The target is the SCP2 domain of ubiquinone biosynthesis accessory factor UbiT from Escherichia coli O6:H1.

Target sequence: LDDGELEFLEGRWLSIHVRDIDLQWFTSVVNGKLVVSQNAQADVSFSADASDLLMIAARKQDPDTLFFQRRLVIEGDTELGLYVKNLMD

Starting minibinder sequence: SEDDLGKLMKNVKSPRKAKQLKNYFKALRGILKEKVEEQEKYVKKNPGDKKGRRELAIYKLFYKVAEIQIKHAKKRIKELEAAAN

Predicted structure:
């Protein structure tokens, strides 16, 4: 995660929604720093079941595979979302 | 596994980025702690609700993942600062 990789999110909000439980948070970059909020107006939204998100975190599954299987859903600014997805690998 | 979760931090080459990721996961851990506490109260009041118990288990797993990532970030910061000196 280089500084250049985070510039695209400056002033933009990404939502992470865990579809099968009541868990949602928002991520942005403010003055070059990653921030988390429980409430924001998302420019792009990522949705997945908890098990799929845990597999991504454990490097047991990649986001491209889950996206093509429609298990990871990206809504809103899709170009921004796909860029973020590729960085998550 | 815990070792697989550490792979994210291995690719971080800047102590600044590692510290940013540490703080990110600490914030997420705080959100998850609140969810775990709320769900524990719900499950206590509704012990027969299997869906409620499943959700509690999932919140706890996410909390544990956040703790593991914080641990790896702290280790990575020490590695990067030692390499700089």
């Amino acid at each position: 995660l280089d500084d250049g990789e985070l510039e695209f999110l400056e002033g933009r909000w990404l939502s992470i929604h865990v579809r099968d439980i009541d868990l949602q948070w928002f991520t942005s970059v403010v003055n070059g720093k990653l921030v988390v909020s429980q409430n924001a107006q998302a420019d792009v939204s990522f949705s997945a079941d908890a098990s799929d998100l845990l597999m991504i975190a454990a490097r047991k599954q990649d986001p491209d595979t889950l996206f093509f299987q429609r298990r990871l859903v990206i809504e809103g600014d899709t170009e921004l979302g796909l860029y973020v997805k590729n960085l998550m690998d | 596994s815990e070792d697989d979760l550490g792979k994210l931090m291995k690719n971080v080459k800047s102590p600044r980025k590692a510290k940013q990721l540490k703080n990110y996961f600490k914030a997420l851990r705080g959100i998850l702690k609140e969810k775990v506490e709320e769900q524990e109260k719900y499950v206590k009041k509704n012990p027969g609700d299997k869906k409620g118990r499943r959700e509690l288990a999932i919140y706890k797993l996410f909390y544990k993942v956040a703790e593991i990532q914080i641990k790896h970030a702290k280790k990575r910061i020490k590695e990067l600062e030692a390499a700089a000196n």

All structures and outcomes here are computed predictions, not experimental measurements.

The binder's Gln20, in helix 2, hydrogen-bonds to the backbone of target Gly32. Does p.Gln20Met make this a better binder?

Result: No, predicted binding is about the same. Met20 lies against target Leu6, Lys33 and Leu34, so nonpolar contact may offset the lost hydrogen bond. The starting design remains the reference, the best so far, on which each mutant is built.

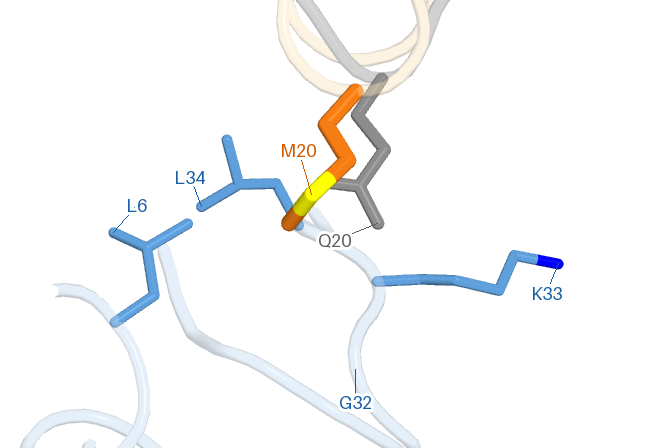
The p.Gln20Met edit, with the old side chain gray, the new one orange, and target Leu6, Gly32, Lys33 and Leu34 blue. Only one of the repeated predictions is pictured each time, with dashes for its possible hydrogen bonds; the description keeps to bonds found in a majority of the models.

Asn11, in binder helix 1, makes no consistent contact with the target. Is binding impaired by p.Asn11Lys?

Result: Not at all; predicted binding is enhanced, and this mutant becomes the reference. Lys11 hydrogen-bonds to the backbone of target Asp89, despite lying near the similarly charged target Arg59. The gain may reflect a better-seated helix once asparagine is gone, rather than a need for lysine itself.

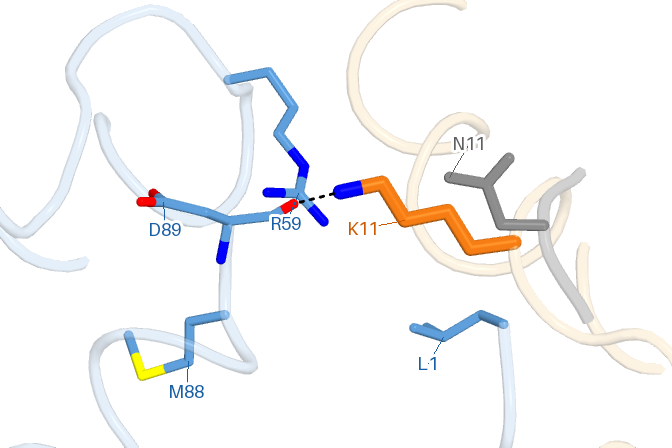
The p.Asn11Lys edit with target Leu1, Arg59, Met88 and Asp89.

Arg54, in binder helix 3, forms a salt bridge with target Asp20. With p.Arg54His, would the binder hold on more firmly?

Result: No, it is predicted to hold about as firmly, so Arg54 stays. The shorter histidine finds no lasting partner. The bridge appears dispensable, although a new hydrogen bond between binder Ser14 and target Asp2 may help compensate.

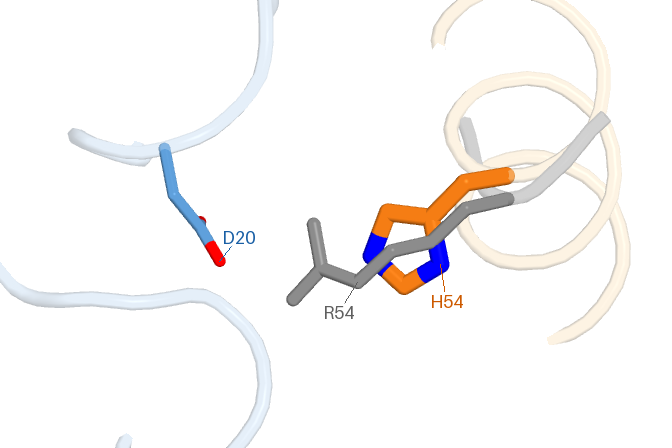
The p.Arg54His edit beside target Asp20.

Phe62, also in binder helix 3, rests on a hydrophobic patch of target Val18, Leu23, Ala50, Leu53 and Leu54. Does binding survive p.Phe62Leu intact?

Result: No, predicted binding weakens, and Phe62 is kept. The mutant cannot be placed reliably on the target, so its contacts are unknown. Leucine is also hydrophobic, which suggests that the patch needs the size or flat shape of the ring.

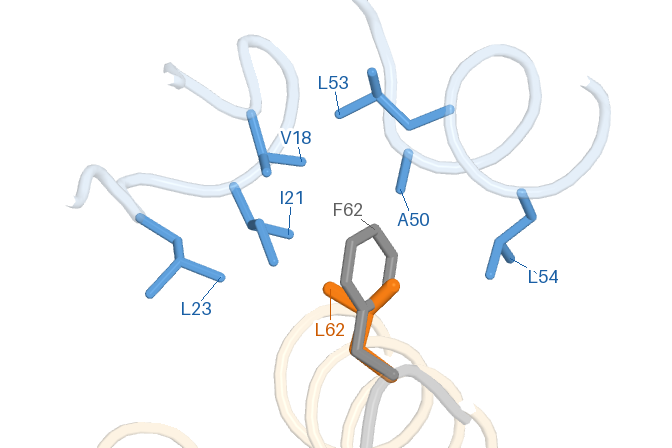
The p.Phe62Leu edit among target Val18, Ile21, Leu23, Ala50, Leu53 and Leu54.

Leu32, in binder helix 2, sits against target Leu23. Is p.Leu32Trp a gain, a loss or neutral for binding?

Result: A predicted loss, and the edit is dropped. No dependable bound arrangement emerges. The bulky indole probably lacks room where the helix meets the target.

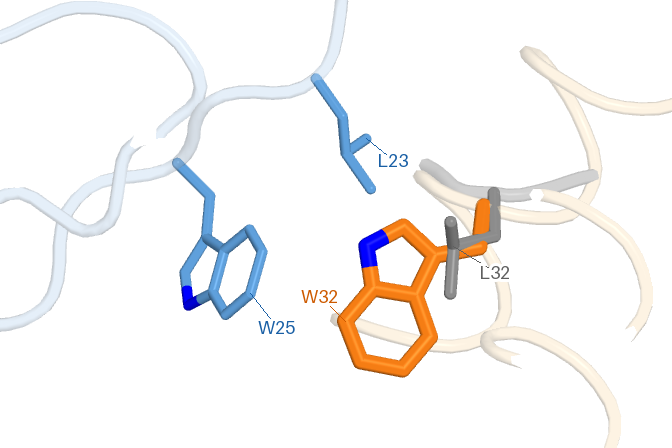
The p.Leu32Trp edit with target Leu23 and Trp25.

The binder's Lys7, in helix 1, leans on target Arg59, while Val12, in the following loop, has no regular partner. Do p.Lys7Glu and p.Val12Arg together make a better binder?

Result: No, a worse one in the prediction, so neither is kept. Glu7 loses touch with target Arg59, and Arg12 only grazes target Leu1. Binder Lys11 also loses its hydrogen bond to target Asp89, though polar contacts form elsewhere. Helix 1 and the loop may sit less well, but neither edit can be singled out.

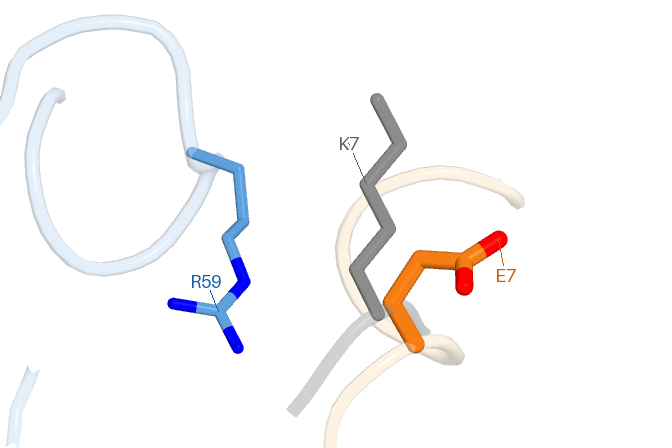
The p.Lys7Glu edit beside target Arg59.

Lys13, in the same binder loop, has no stable contact with the target. Is binding impaired by p.Lys13Ser?

Result: No, predicted binding is preserved, and the reference stands. Ser13 is equally unengaged, which probably explains why losing the length and charge matters little.

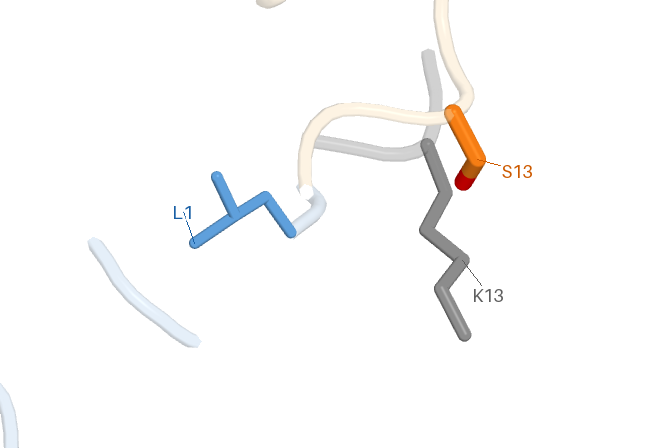
The p.Lys13Ser edit with target Leu1.

Lys17, early in binder helix 2, touches target Asp3 and hydrogen-bonds to its backbone. Would the binder grip more firmly with p.Lys17Met?

Result: Yes, more firmly in the prediction, and this becomes the reference. Met17 still touches target Asp3 and now reaches target Leu6, a plausible match for a flexible, nonpolar side chain. The loop also engages: binder Lys11 and Lys13 form backbone-to-backbone hydrogen bonds with target Leu1, and binder Ser14 hydrogen-bonds to target Asp3. Both effects may contribute.

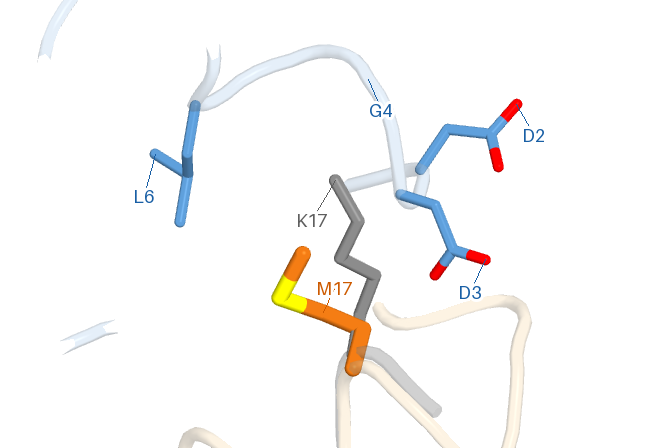
The p.Lys17Met edit with target Asp2, Asp3, Gly4 and Leu6.

Ala27, in binder helix 2, meets Val36 on a target strand. Does binding survive p.Ala27Tyr intact?

Result: Yes, it is predicted to be intact but no better, so Ala27 stays. Tyr27 meets the same valine and nothing more, suggesting that the ring has room but little extra surface to cover.

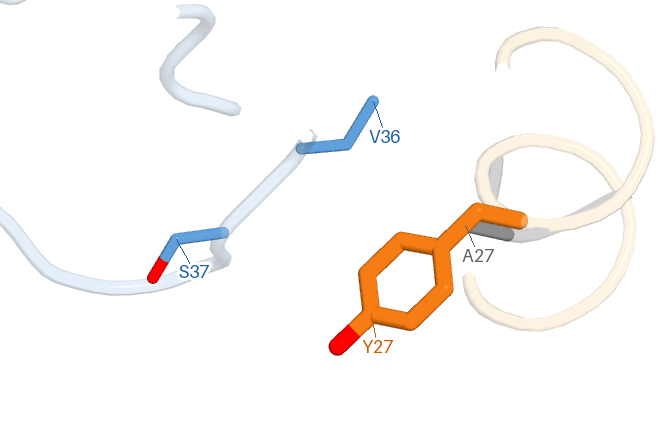
The p.Ala27Tyr edit beside target Val36 and Ser37.

In the current reference, the binder's loop residue Val12 rests against target Leu1. Does p.Val12Glu count as a gain, a loss or neutral?

Result: Neutral for predicted binding, and Val12 is retained. Glu12 brings its negative charge near target Asp2, and both backbone bonds to target Leu1 disappear. New polar contacts from binder Ser14 and Arg16 to that aspartate may balance the cost.

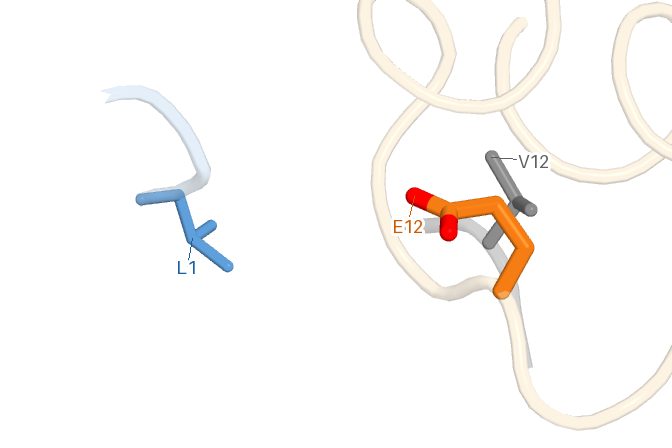
The p.Val12Glu edit beside target Leu1.

Arg16, in binder helix 2, hydrogen-bonds to the backbone of target Gly32. Does p.Arg16Thr make this a better binder?

Result: No, it is predicted to be much the same, and the reference holds. The short Thr16 merely brushes target Asp3, while binder Gln20 gains contact with target Lys33. Arginine's long reach seems unnecessary here.

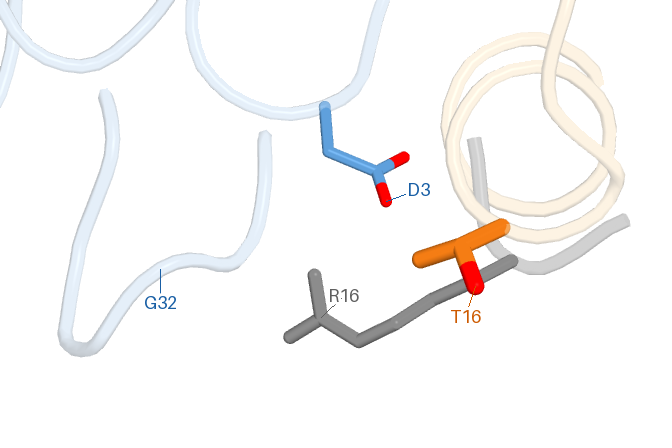
The p.Arg16Thr edit with target Asp3 and Gly32.

Binder Lys11 pairs its backbone with that of target Leu1 and lies near target Arg59. Binder Gln20 hydrogen-bonds to the backbones of target Gly32 and Leu34. Is binding impaired by p.Lys11Ile combined with p.Gln20Leu?

Result: No, predicted binding is preserved, though neither edit is adopted. Ile11 keeps the backbone bond without the like-charge pairing, while Leu20 only skims target Leu6, Gly32, Lys33 and Leu34. Reduced repulsion could offset lost hydrogen bonds, or both changes could be minor.

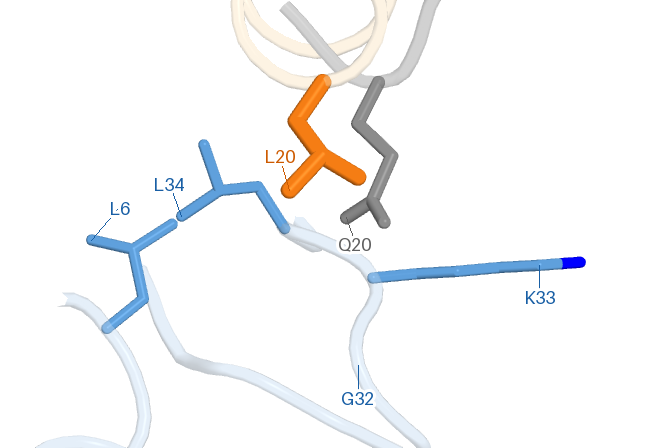
The p.Gln20Leu edit with target Leu6, Gly32, Lys33 and Leu34.

Binder Lys11 thus remains bonded to target Leu1 and close to target Arg59. Would p.Lys11Val alone give a firmer hold?

Result: No, the modelled hold is about as firm as before, and Lys11 stays. Val11 makes the same backbone bond. Because that bond uses no side-chain atoms, it may explain why lysine, isoleucine and valine all serve in this setting.

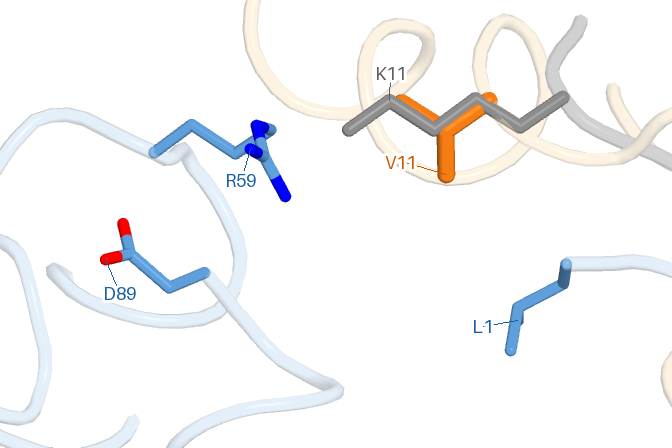
The p.Lys11Val edit with target Leu1, Arg59 and Asp89.

Ser14, in the binder's loop, hydrogen-bonds to target Asp3. Does binding survive p.Ser14Lys intact?

Result: Yes, and it is predicted to improve, making this mutant the reference. Lys14 has only glancing contact with target Asp2, and binder Lys13 loses its backbone bond to target Leu1. A positive charge near two aspartates might help, but the contacts do not explain the gain.

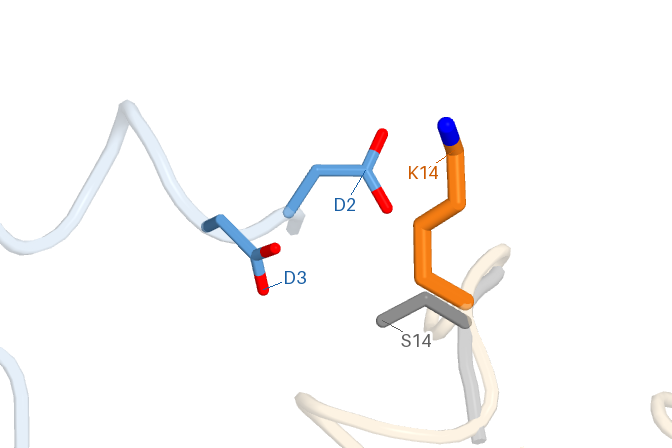
The p.Ser14Lys edit beside target Asp2 and Asp3.

Leu5, in binder helix 1, covers target Ala57 and Ala58, and Leu32, in binder helix 2, touches target Leu23. Is p.Leu5Tyr with p.Leu32Val a gain, a loss or neutral?

Result: A predicted gain, and both edits enter the reference. Tyr5 covers the same alanines and adds a hydrogen bond to the backbone of target Leu54. Val32 still reaches target Leu23, consistent with a site that suits compact side chains better than tryptophan. Either edit, or both, could be responsible.

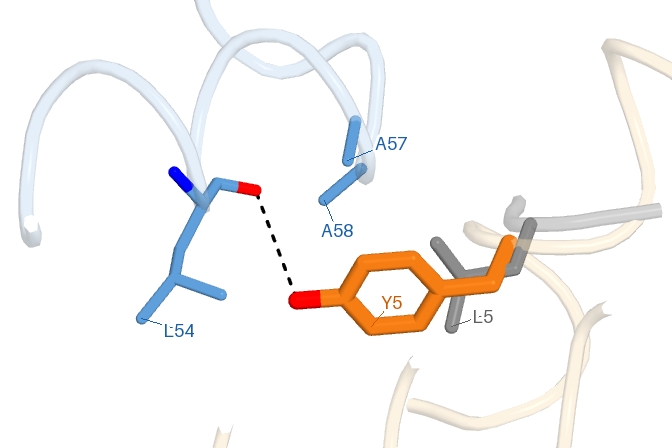
The p.Leu5Tyr edit with target Leu54, Ala57 and Ala58.

The binder's Leu8, in helix 1, just reaches target Arg59, and its Glu34, in helix 2, lightly touches target Gln38. Do p.Leu8Trp and p.Glu34Tyr make a better binder?

Result: No, predicted binding hardly differs, and neither is carried forward. Trp8 spreads over target Ile56, Ala57, Arg59 and Met88 and hydrogen-bonds to that alanine's backbone, while Tyr34 finds no consistent partner. However, binder Tyr5 and Lys11 lose their bonds to target Leu54 and Leu1, respectively. The large ring may win contacts at its neighbours' expense.

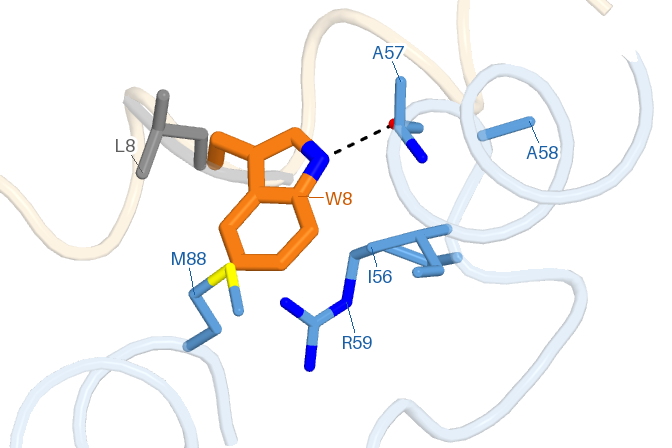
The p.Leu8Trp edit among target Ile56, Ala57, Ala58, Arg59 and Met88.

In the binder, Lys7 of helix 1 lies against target Arg59, and Lys14 of the loop now has no lasting target contact. Is binding impaired by p.Lys7Gly together with p.Lys14Ser?

Result: Not at all; it is predicted to be enhanced, and this mutant becomes the reference. Gly7 scarcely meets target Arg59, while Ser14 recovers its hydrogen bond to target Asp3. Binder Val12 and Lys13 settle against target Leu1 and Asp2, respectively, though binder Tyr5 loses its hydrogen bond. Since serine earlier fared worse than lysine at position 14, the benefit may come from Gly7 or depend on the changed surroundings; no mutant separates these possibilities.

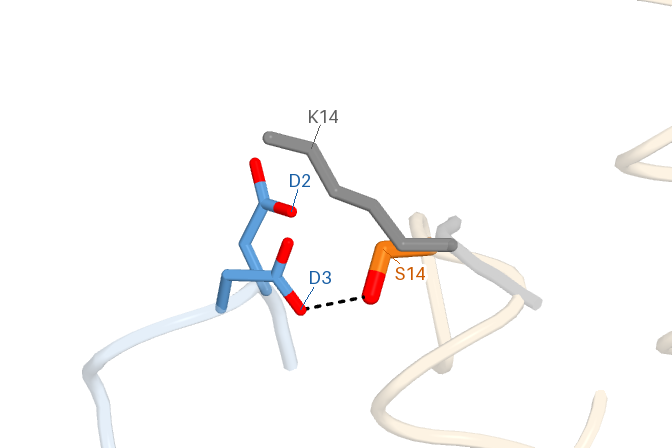
The p.Lys14Ser edit beside target Asp2 and Asp3.

Leu28, in binder helix 2, contacts target Trp25, while Ala84, at the end of binder helix 3, has no regular target partner. With p.Leu28Val and p.Ala84Glu, would the binder hold on more firmly?

Result: No, it is expected to hold about as firmly, and the reference is unchanged. Val28 still contacts target Trp25, so a smaller hydrophobic side chain seems sufficient. Glu84 does not engage the target.

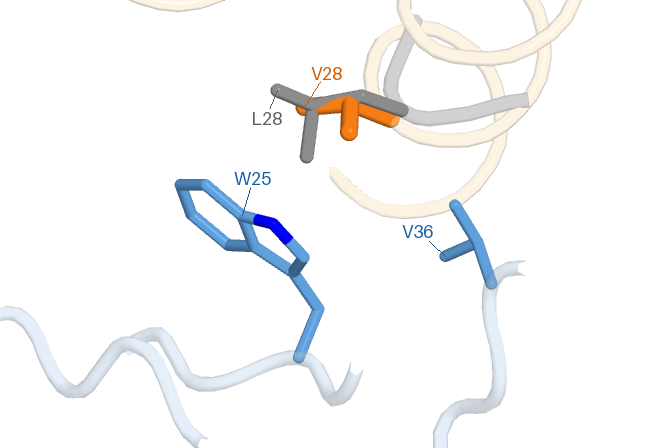
The p.Leu28Val edit with target Trp25 and Val36.

The best design overall carries p.Leu5Tyr, p.Lys7Gly, p.Asn11Lys, p.Lys17Met and p.Leu32Val, with position 14 back at serine. Its interface is confidently modelled, and its predicted binding is far better than that of the start.

Final sequence: SEDDYGGLMKKVKSPRMAKQLKNYFKALRGIVKEKVEEQEKYVKKNPGDKKGRRELAIYKLFYKVAEIQIKHAKKRIKELEAAAN

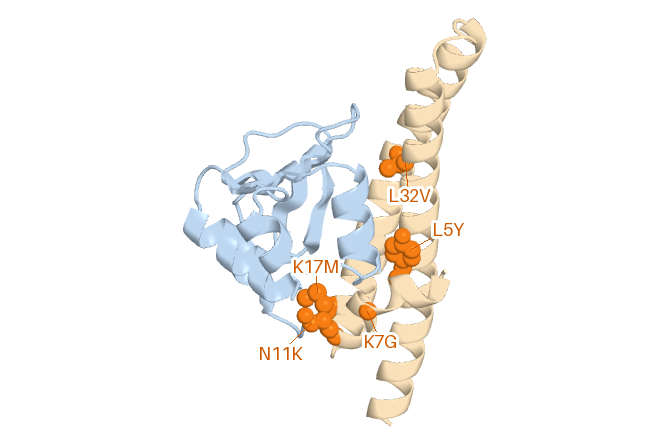
The whole final complex, with the target pale blue, the binder pale orange and side chains that differ from the start as orange spheres.

Against this target, the predictions favor a broad hydrophobic face edged with hydrogen bonds. In binder helix 3, they favor aromatic Phe62 over target Val18, Ile21, Leu23, Ala50 and Leu54. In helix 2, they favor flexible, nonpolar Met17 against target Leu6, and leucine or valine at positions 28 and 32 against target Trp25 and Leu23. The binder's Tyr24, on target Trp25, Thr27, Leu34 and Val36, and its Tyr59, on target Ile21 and Asp22, combine packing with hydrogen bonding, although neither is varied here.

In binder helix 1 and the loop, the favored arrangement puts Tyr5 over target Ala57 and Ala58 and bonds the backbones of positions 11 and 13 to target Leu1. Position 11 does better with lysine than asparagine, but also accepts branched nonpolar residues. Tyr5, Gly7 and Val32 are supported only as members of paired edits, and the choice of serine or lysine at position 14 may depend on its neighbours.

The predictions argue against shrinking binder Phe62 to leucine, placing tryptophan at position 32, and combining Glu7 with Arg12. They give little reward for extra bulk at positions 8 and 27, or for keeping the salt bridge at position 54.